# Shaping a minibinder for a SET domain methyltransferase

Our starting design is a helical minibinder of 64 residues, and the modelling cannot say with confidence where it sits on its target, a SET domain-containing protein-lysine N-methyltransferase from Saprospirales.

The target sequence, possibly one domain of the protein: MSLQQAPIFVAYSEVHGKGVFAGRDIEVGEVIEVCPIILFPKDQLADVRKTVLDDYYFDWGEHGEWFAFCMGYGSFYNHSYEPNAEYGMDFDAQTIDFYCIKPIAAGDEILINYNGEADNKEIVWFMK

The starting binder: MRLTWDEKLKGLRLLEKRLEKMGASEEARRDAREAGKNPDAMFEFRRKYFKSNLAFLAELRELQ

A model of the two together, with the target as the first chain:
Amino acid sequence: MSLQQAPIFVAYSEVHGKGVFAGRDIEVGEVIEVCPIILFPKDQLADVRKTVLDDYYFDWGEHGEWFAFCMGYGSFYNHSYEPNAEYGMDFDAQTIDFYCIKPIAAGDEILINYNGEADNKEIVWFMK
Amino acid sequence: MRLTWDEKLKGLRLLEKRLEKMGASEEARRDAREAGKNPDAMFEFRRKYFKSNLAFLAELRELQ
């Protein structure tokens, strides 16, 4: 079997706006998408924040000095507290990688938890 | 898709109420109140308490 990226597509979502959907069944552990990024430094953030792009960047690293636009479909994955996918940053490759954590049927929306914990609907970080 | 400033403020006020009900720290509740004063204050709040801007916006939408 060839090593191919899972087919995915963008369509309007019941969650909100556009979303990313599975074009075939996707199994746990499969890499869904490897998204290269465009980095920008903190001193460009004020300009970015004047545009619609303010809603789409990721923090890149823990020091607040770098930010990233995720290419491919990386900015279209919608949020859920019951996600079927997860993402991680590869700082060496400068990619954001999306991978399956629960079986996703063809036609189902691919959802991630931007707050980190897959099943937690509470905002526990506020308690610290 | 995109939240307007007024929609962000509405979500933030709902978040403030949830923080009070959850017994969040005085610092977190104060910071949430301050976040509504201007876009820079809101940015600093989301940087301190959320993993990403996407996580912050998702939470504000969920509260509405």
């Amino acid at each position: 079997m060839s090593l191919q990226q899972a087919p995915i597509f963008v369509a309007y979502s019941e969650v909100h706006g556009k979303g990313v959907f599975a074009g075939r069944d996707i199994e746990v552990g499969e890499v869904i998408e490897v998204c290269p990024i465009i980095l920008f430094p903190k001193d460009q953030l004020a300009d970015v924040r004047k545009t619609v792009l303010d809603d789409y960047y990721f923090d890149w690293g823990e020091h607040g000095e770098w930010f990233a636009f995720c290419m491919g479909y990386g900015s279209f994955y919608n949020h859920s507290y019951e996600p079927n996918a997860e993402y991680g940053m590869d700082f060496d490759a400068q990619t954001i990688d999306f991978y399956c954590i629960k079986p996703i049927a063809a036609g189902d929306e691919i959802l991630i938890n931007y707050n980190g914990e897959a099943d937690n609907k509470e905002i526990v970080w506020f308690m610290k | 898709m995109r939240l307007t400033w007024d929609e962000k403020l509405k979500g933030l006020r709902l978040l403030e109420k949830r923080l009070e009900k959850m017994g969040a720290s005085e610092e977190a509740r104060r910071d949430a109140r301050e976040a509504g004063k201007n876009p820079d204050a809101m940015f600093e709040f989301r940087r301190k308490y959320f993993k990403s801007n996407l996580a912050f916006l998702a939470e504000l939408r969920e509260l509405q």

All structures and binding effects here are computed, not measured. Each trial mutates the binder and is compared with the working design, the best version so far.

## 1. F43Y/N53Q

The binder's Phe43, in helix 3, and Asn53, in helix 4, have no contacts we can trust. Would you call F43Y/N53Q beneficial, detrimental or neutral?

Highly beneficial, by prediction, and this becomes the working design. Tyr43 lies against the target's Leu45 and Arg49. Gln53 hydrogen-bonds to the target's Asp54, rests on Tyr57 and bonds through its backbone to Asp59. The added hydroxyl or the longer amide may help seat the binder, but we cannot divide the credit.

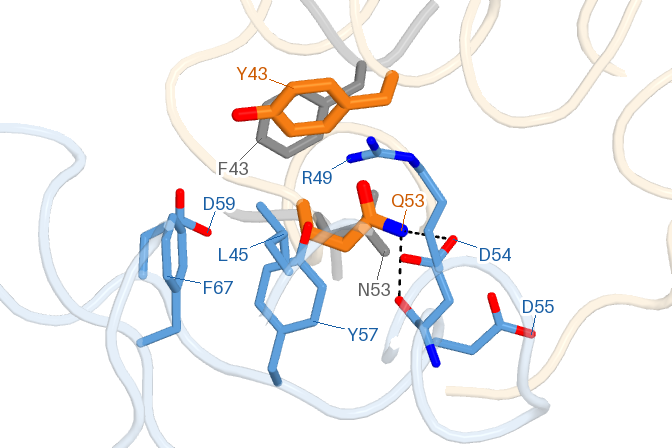
F43Y/N53Q near the target's Leu45, Arg49, Asp54, Tyr57 and Asp59, with old side chains gray, new ones orange and target residues blue. Only one of the repeated predictions is pictured each time, with dashes for its possible hydrogen bonds; the discussion ignores those that don't recur across predictions.

## 2. R2S/E59L

The binder's Arg2, in the opening loop, touches the target's Tyr56 and bonds through its backbone to His16. Glu59, in helix 4, hydrogen-bonds to the target's Tyr81. Is binding lost with R2S/E59L?

No, predicted binding is about the same, and the working design stays. The pose shifts, bringing Ser2 to the target's Val52 and Asp55, and Leu59 to Met127. Gains, including a salt bridge from the binder's Arg47 to the target's Asp59, seem to offset the lost contacts.

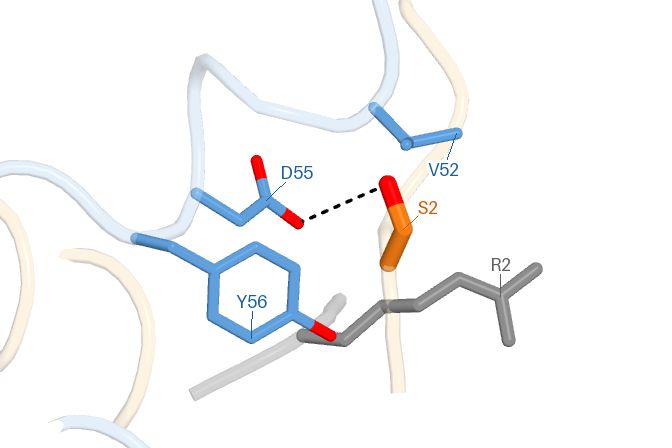
R2S with the target's Val52, Asp55 and Tyr56.

## 3. M1K/L15A/L19I

The binder's Met1 makes a backbone hydrogen bond with the target's Asp55 and touches Tyr114. In helix 1, Leu15 has no steady partner, while Leu19 meets the target's Phe126. Is M1K/L15A/L19I good or bad for binding?

Bad, the prediction says, so we leave it. Lys1 turns to the target's His16, Tyr56 and the backbone of Ser75 and Tyr77. Ala15 grazes the target's Trp125, and Ile19 meets Trp125 and Phe126. Losing the Asp55 bond may matter, though the contacts give no clear explanation.

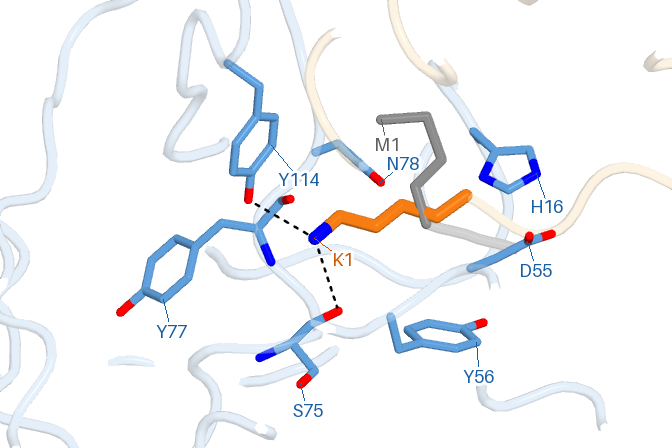
M1K with the target's His16, Asp55, Tyr56, Ser75, Tyr77 and Tyr114.

## 4. R2L/R18K/L57V

The binder's Arg2 still meets the target's His16 and Tyr56. Arg18, in helix 1, brushes the target's Ile123, and Leu57, in helix 4, leans on Asp55. Does R2L/R18K/L57V make the association less stable?

Yes, it is predicted to be much less stable, and we discard it. No reliable pose remains. Valine may be too short to cover Asp55, but any of these mutations could contribute.

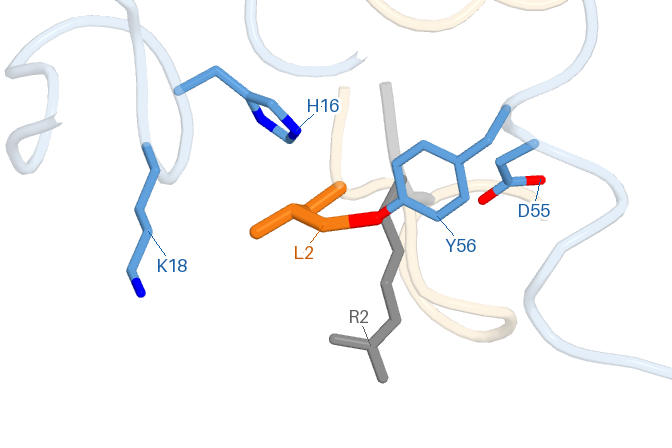
R2L with the target's His16, Lys18, Asp55 and Tyr56.

## 5. L57T/E59K

In the binder's helix 4, Leu57 rests on the target's Asp55 and Glu59 bonds to Tyr81. What would you anticipate from L57T/E59K?

A steep predicted decline, so nothing carries forward. The binder's placement becomes uncertain. Glu59 was replaced without cost in trial 2, which points toward the smaller, polar threonine or the new positive charge.

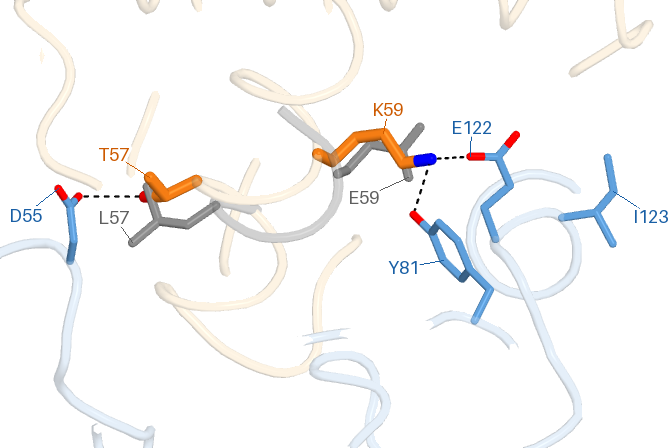
L57T/E59K with the target's Asp55, Tyr81, Glu122 and Ile123.

## 6. M22I/R61Y

The binder's Met22, in helix 1, touches the target's Ile123 and Met127. Arg61, in helix 4, hydrogen-bonds to the target's His16 and the backbone of Val15. Is M22I/R61Y beneficial, detrimental or neutral?

Strongly detrimental in the model, and it is dropped. Ile22 finds no lasting partner. Tyr61 keeps the Val15 bond and lies against His16 without bonding to it, while the binder's Arg46 loses its bond to the target's Tyr57. Long, flexible side chains may suit these positions better.

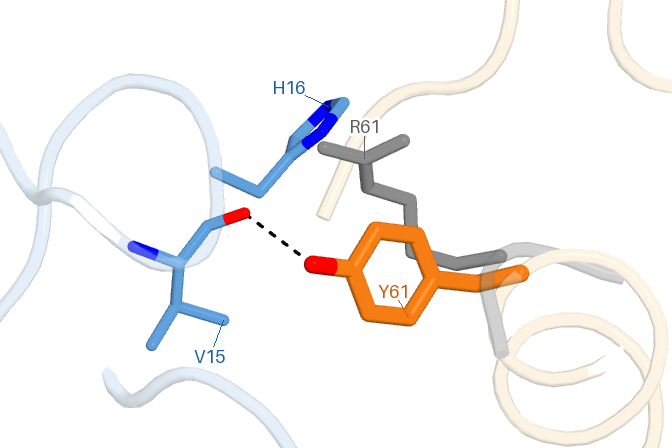
R61Y with the target's Val15 and His16.

## 7. S25K/K51H

Ser25 and Lys51 sit in binder loops, the first without a steady contact and the second against the target's Asn115. Is binding lost with S25K/K51H?

Yes, predicted binding falls sharply, and we keep the working design. The variant has no dependable placement. Histidine may fit poorly where lysine's flexible chain lay, although S25K could also disturb its own loop.

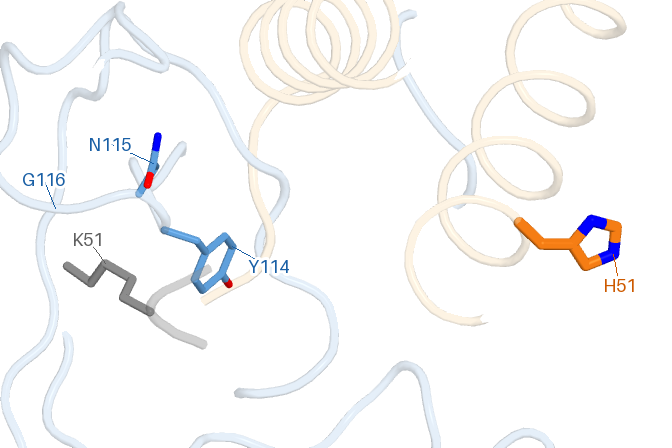
K51H, laid onto the earlier design's pose, with the target's Tyr114, Asn115 and Gly116.

## 8. Q53N/L57D

The binder's Gln53 engages the target's Asp54, Tyr57 and Asp59, while Leu57 covers Asp55. Is Q53N/L57D good or bad for binding?

Very bad, as computed, and it is set aside. The pose is no longer trustworthy. Asparagine shortens the reach toward Asp54, and aspartate brings negative charge toward an acidic patch. Either could do harm, so this does not isolate the value of Gln53.

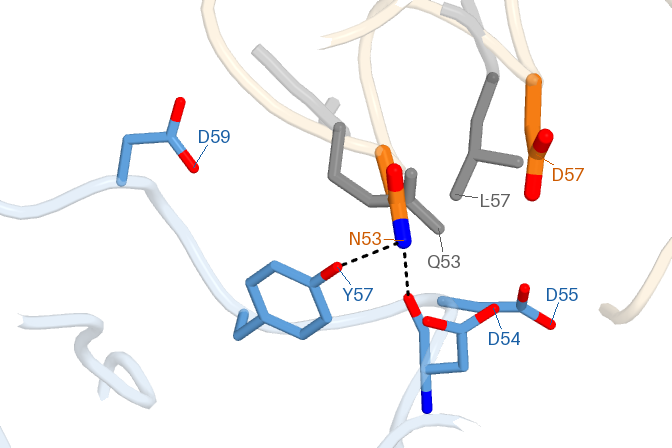
Q53N/L57D with the target's Asp54, Asp55, Tyr57 and Asp59.

## 9. R2S/L3P/E59L

The binder's Arg2 and Leu3 make backbone hydrogen bonds to the target's His16 and Asp55 respectively, and Glu59 bonds to Tyr81. Does R2S/L3P/E59L make the association less stable?

No, it is predicted to be more stable, and becomes the working design. Ser2 bonds to the backbone of the target's Arg49 and Thr51, Pro3 nestles against Thr51 and Val52, and Leu59 reaches Ile123. The binder's Thr4 now bonds to the target's Asp55.

Only L3P separates this from the neutral trial 2, so proline makes the difference in this background. Its ring restricts the backbone and probably holds the loop in a useful shape.

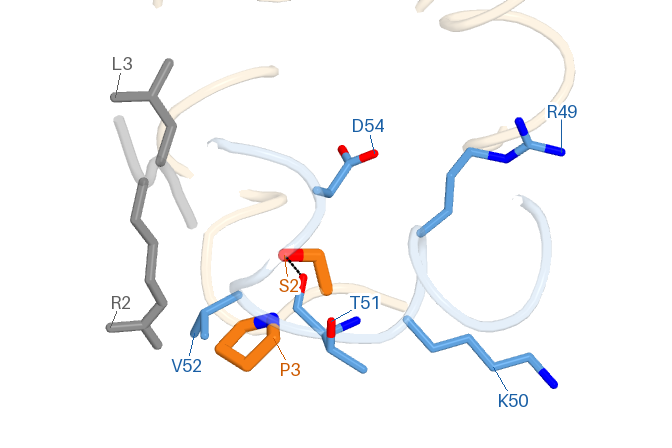
R2S/L3P, with the old binder laid onto the new pose, beside the target's Arg49, Lys50, Thr51, Val52 and Asp54.

## 10. M1W/K8N

The binder's Met1 now skims the target's Arg49 and Lys50, while Lys8, in helix 1, forms salt bridges with Asp54 and Asp55. What would you expect from M1W/K8N?

A large predicted decline, and we pass it over. Trp1 makes the same faint contact as methionine, and Asn8 manages only a hydrogen bond to the target's Asp55. Losing the positive charge beside these aspartates is the likeliest cause.

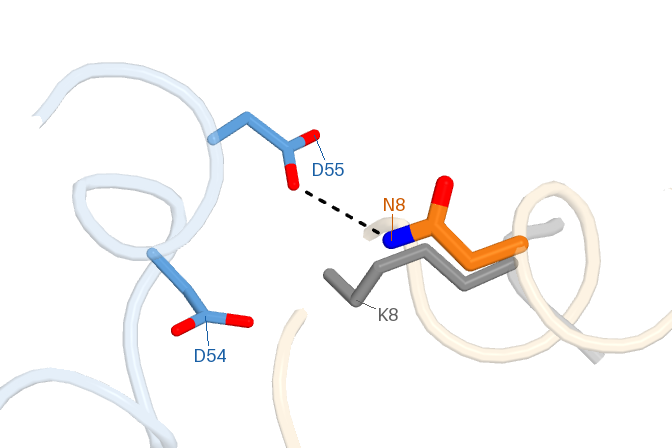
K8N with the target's Asp54 and Asp55.

## 11. S2P/L54V

The binder's Ser2 holds the target's backbone at Arg49 and Thr51. Leu54, in helix 4, sits among the target's Tyr56, Phe58 and Tyr114. Is S2P/L54V beneficial, detrimental or neutral?

Severely detrimental, by prediction, so it goes no further. The model cannot settle on a pose. Proline lacks serine's hydroxyl and backbone NH, and valine may underfill the aromatic cluster. Both are plausible causes.

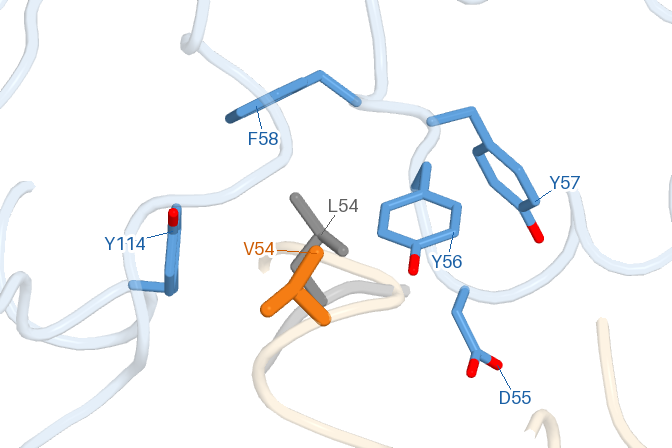
L54V with the target's Asp55, Tyr56, Tyr57, Phe58 and Tyr114.

## 12. S52Y/A55L

The binder's Ser52, just before helix 4, lightly touches the target's Asp59 and Tyr114. Ala55, within that helix, lies against the target's Tyr114 and Asn115. Is binding lost with S52Y/A55L?

Yes, predicted binding drops a long way, and the working design stands. No convincing pose emerges. Both mutations add bulk near the target's Tyr114, where there may be little room.

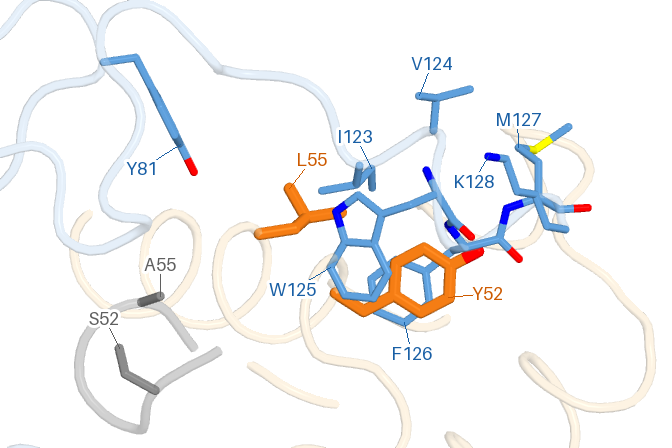
S52Y/A55L, laid onto the earlier design's pose, with the target's Tyr81 and the stretch from Ile123 to Lys128.

## 13. R46Q/K51F/E62I

The binder's Arg46, in helix 3, bonds to the target's Tyr57 and forms a salt bridge with Asp59. Lys51 grazes the target's Asp59 and Asn115, and Glu62, in helix 4, touches Tyr81. Is R46Q/K51F/E62I good or bad for binding?

Very bad in the prediction, and we reject it. The binder lacks a reliable position. Glutamine cannot form the salt bridge, a reasonable suspect, though the other mutations may share the blame.

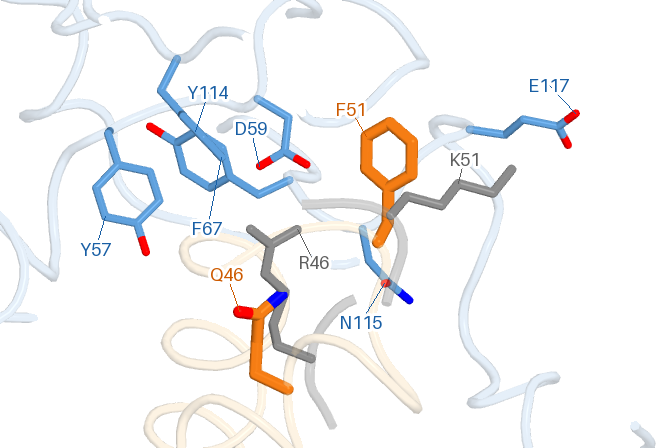
R46Q/K51F with the target's Tyr57, Asp59, Tyr114 and Asn115.

## 14. A55L/E62D

The binder's Ala55 faces the target's Tyr114 and Asn115, and Glu62 meets Tyr81. Does A55L/E62D make the association less stable?

Yes, the modelled association weakens, so neither is kept. Leu55 additionally reaches the target's His79 and Tyr87, and Asp62 bonds to Tyr114. But the pose shifts, and the binder's Ser2 loses its bonds to the target's Arg49 and Thr51. Extra bulk may lever the binder out of place, costing more than the new contacts repay.

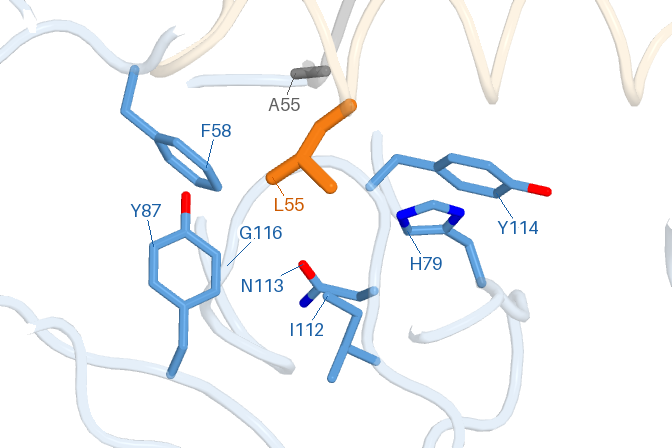
A55L with the target's Phe58, His79, Tyr87 and Tyr114.

## 15. R47Q/R61F/E62R

The binder's Arg47, in helix 3, brushes the target's Glu62, His63 and Gly64. The binder's Arg61 bonds to the target's His16, and the binder's Glu62 touches Tyr81. What would you anticipate from R47Q/R61F/E62R?

A major predicted decline, and nothing is retained. The pose becomes unreliable. As in trial 6, a ring replaces Arg61, suggesting that its bond to His16 matters, but neither trial tests that alone.

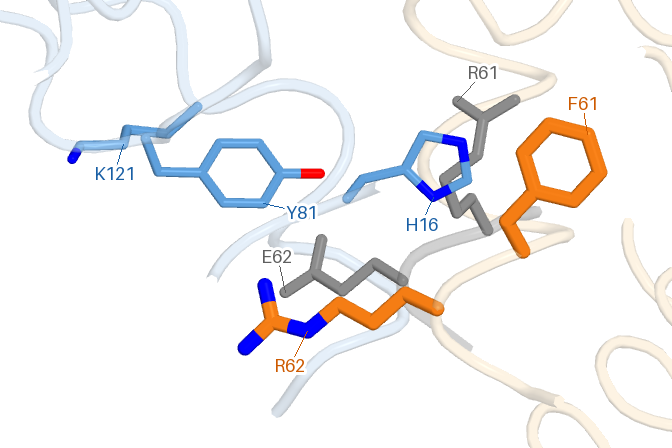
R61F/E62R with the target's His16, Tyr81 and Lys121.

## 16. R29I/L57I

The binder's Arg29, in helix 2, has no steady contact, and Leu57 rests on the target's Asp55. Is R29I/L57I beneficial, detrimental or neutral?

Beneficial, the prediction says, and this is our new working design. Ile29 stays clear of the target, and Ile57 still covers Asp55. The binder's Lys51 gains a backbone bond to the target's Asn115, while Met22 loses Ile123 and Phe45 loses Phe126.

These contacts do not readily explain the gain. Isoleucine does preserve leucine's size and nonpolar character, unlike the valine, threonine and aspartate tried at position 57.

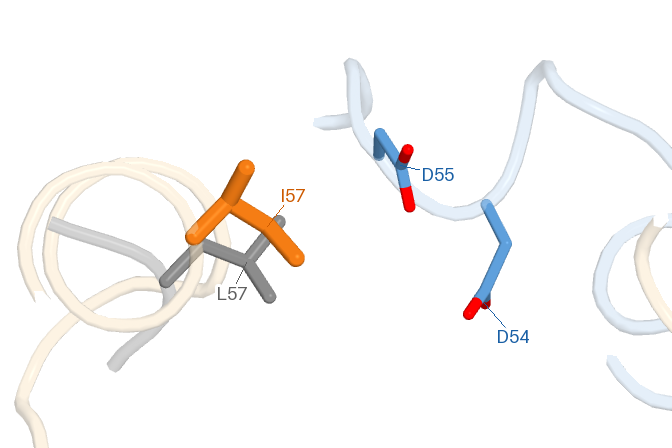
L57I with the target's Asp54 and Asp55.

## 17. S2W/K8H/M22W

The binder's Ser2 bonds to the target's Arg49 and Thr51, Lys8 pairs with Asp54 and Asp55, and Met22 touches Met127. Is binding lost with S2W/K8H/M22W?

Yes, predicted binding declines, and the working design is unchanged. Trp2 lies on the target's Lys50, His8 offers the aspartates hydrogen bonds in place of salt bridges, and Trp22 only skims Glu122 and Met127. The binder's Pro3 and Thr4 lose their contacts, so a dislodged loop and weaker charge pairing probably both contribute.

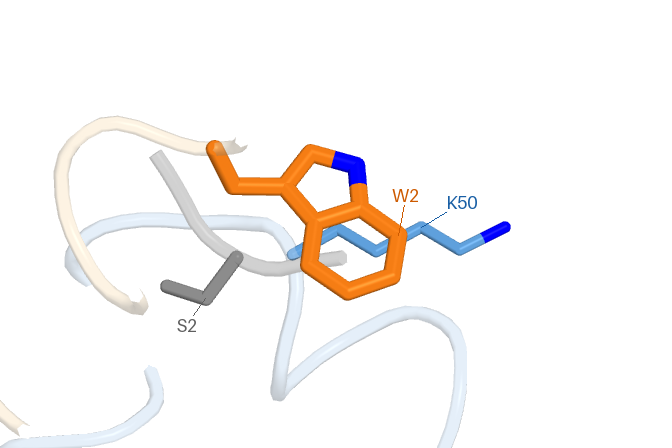
S2W, with the old binder laid onto the new pose, beside the target's Lys50.

## 18. L15H/S52F/L59Q

The binder's Leu15 now rests on the target's Phe126, Ser52 bonds to the backbone of Tyr114, and Leu59 has no steady partner. Is L15H/S52F/L59Q good or bad for binding?

Very bad, by computation, and it is not adopted. The binder cannot be placed reliably. Phenylalanine removes serine's hydroxyl and may crowd the loop, echoing trial 12, while histidine makes a hydrophobic contact more polar.

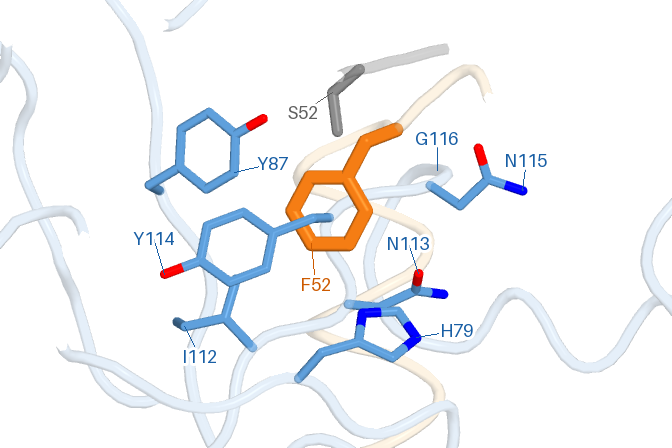
S52F, laid onto the earlier design's pose, with the target's His79, Tyr87, Tyr114 and Asn115.

## What this target wants

The best design comes from trial 16 and carries R2S/L3P/R29I/F43Y/N53Q/L57I/E59L. It is predicted to bind far better than the start, with a confidently modelled interface.

Its sequence: MSPTWDEKLKGLRLLEKRLEKMGASEEAIRDAREAGKNPDAMYEFRRKYFKSQLAFIALLRELQ

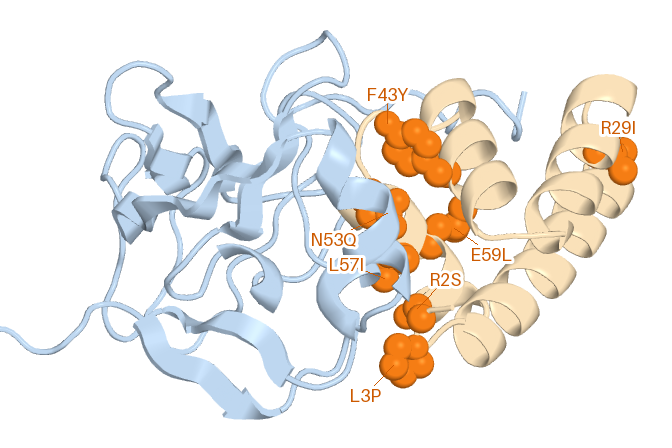
The final complex, with the target pale blue, the binder pale orange and side chains that differ from the start as orange spheres.

The predictions favor positive charge facing the target's aspartates: the binder's Lys8 at Asp54 and Asp55, and Arg46 at Asp59. Binder Gln53 bonds to the target's Asp54 backbone, and Ile57 covers Asp55. The binder's compact Ser2, Pro3 and Thr4 follow the target from Arg49 to Asp55, while Tyr43 meets the target's Leu45, Arg49 and Phe67, and Asp40 pairs with Arg49.

They also favor nonpolar side chains of the right size. Binder Leu54 fits among the target's Tyr56, Phe58 and Tyr114, while Leu15, Leu19, Met22, Tyr49 and Phe50 cover the target's stretch from Val124 to Met127. Near the target's Tyr114 and Asn115, the preference is for small Ser52 and Ala55 beside flexible Lys51. At the target's His16, it is for a long hydrogen-bond donor, Arg61.

The predictions discourage adding bulk at binder positions 52 and 55, shortening 54 or 57, placing rings at 2, 51 or 61, and removing the charge at 8 or 46. Those mutations all came in combinations, so each warning remains an inference.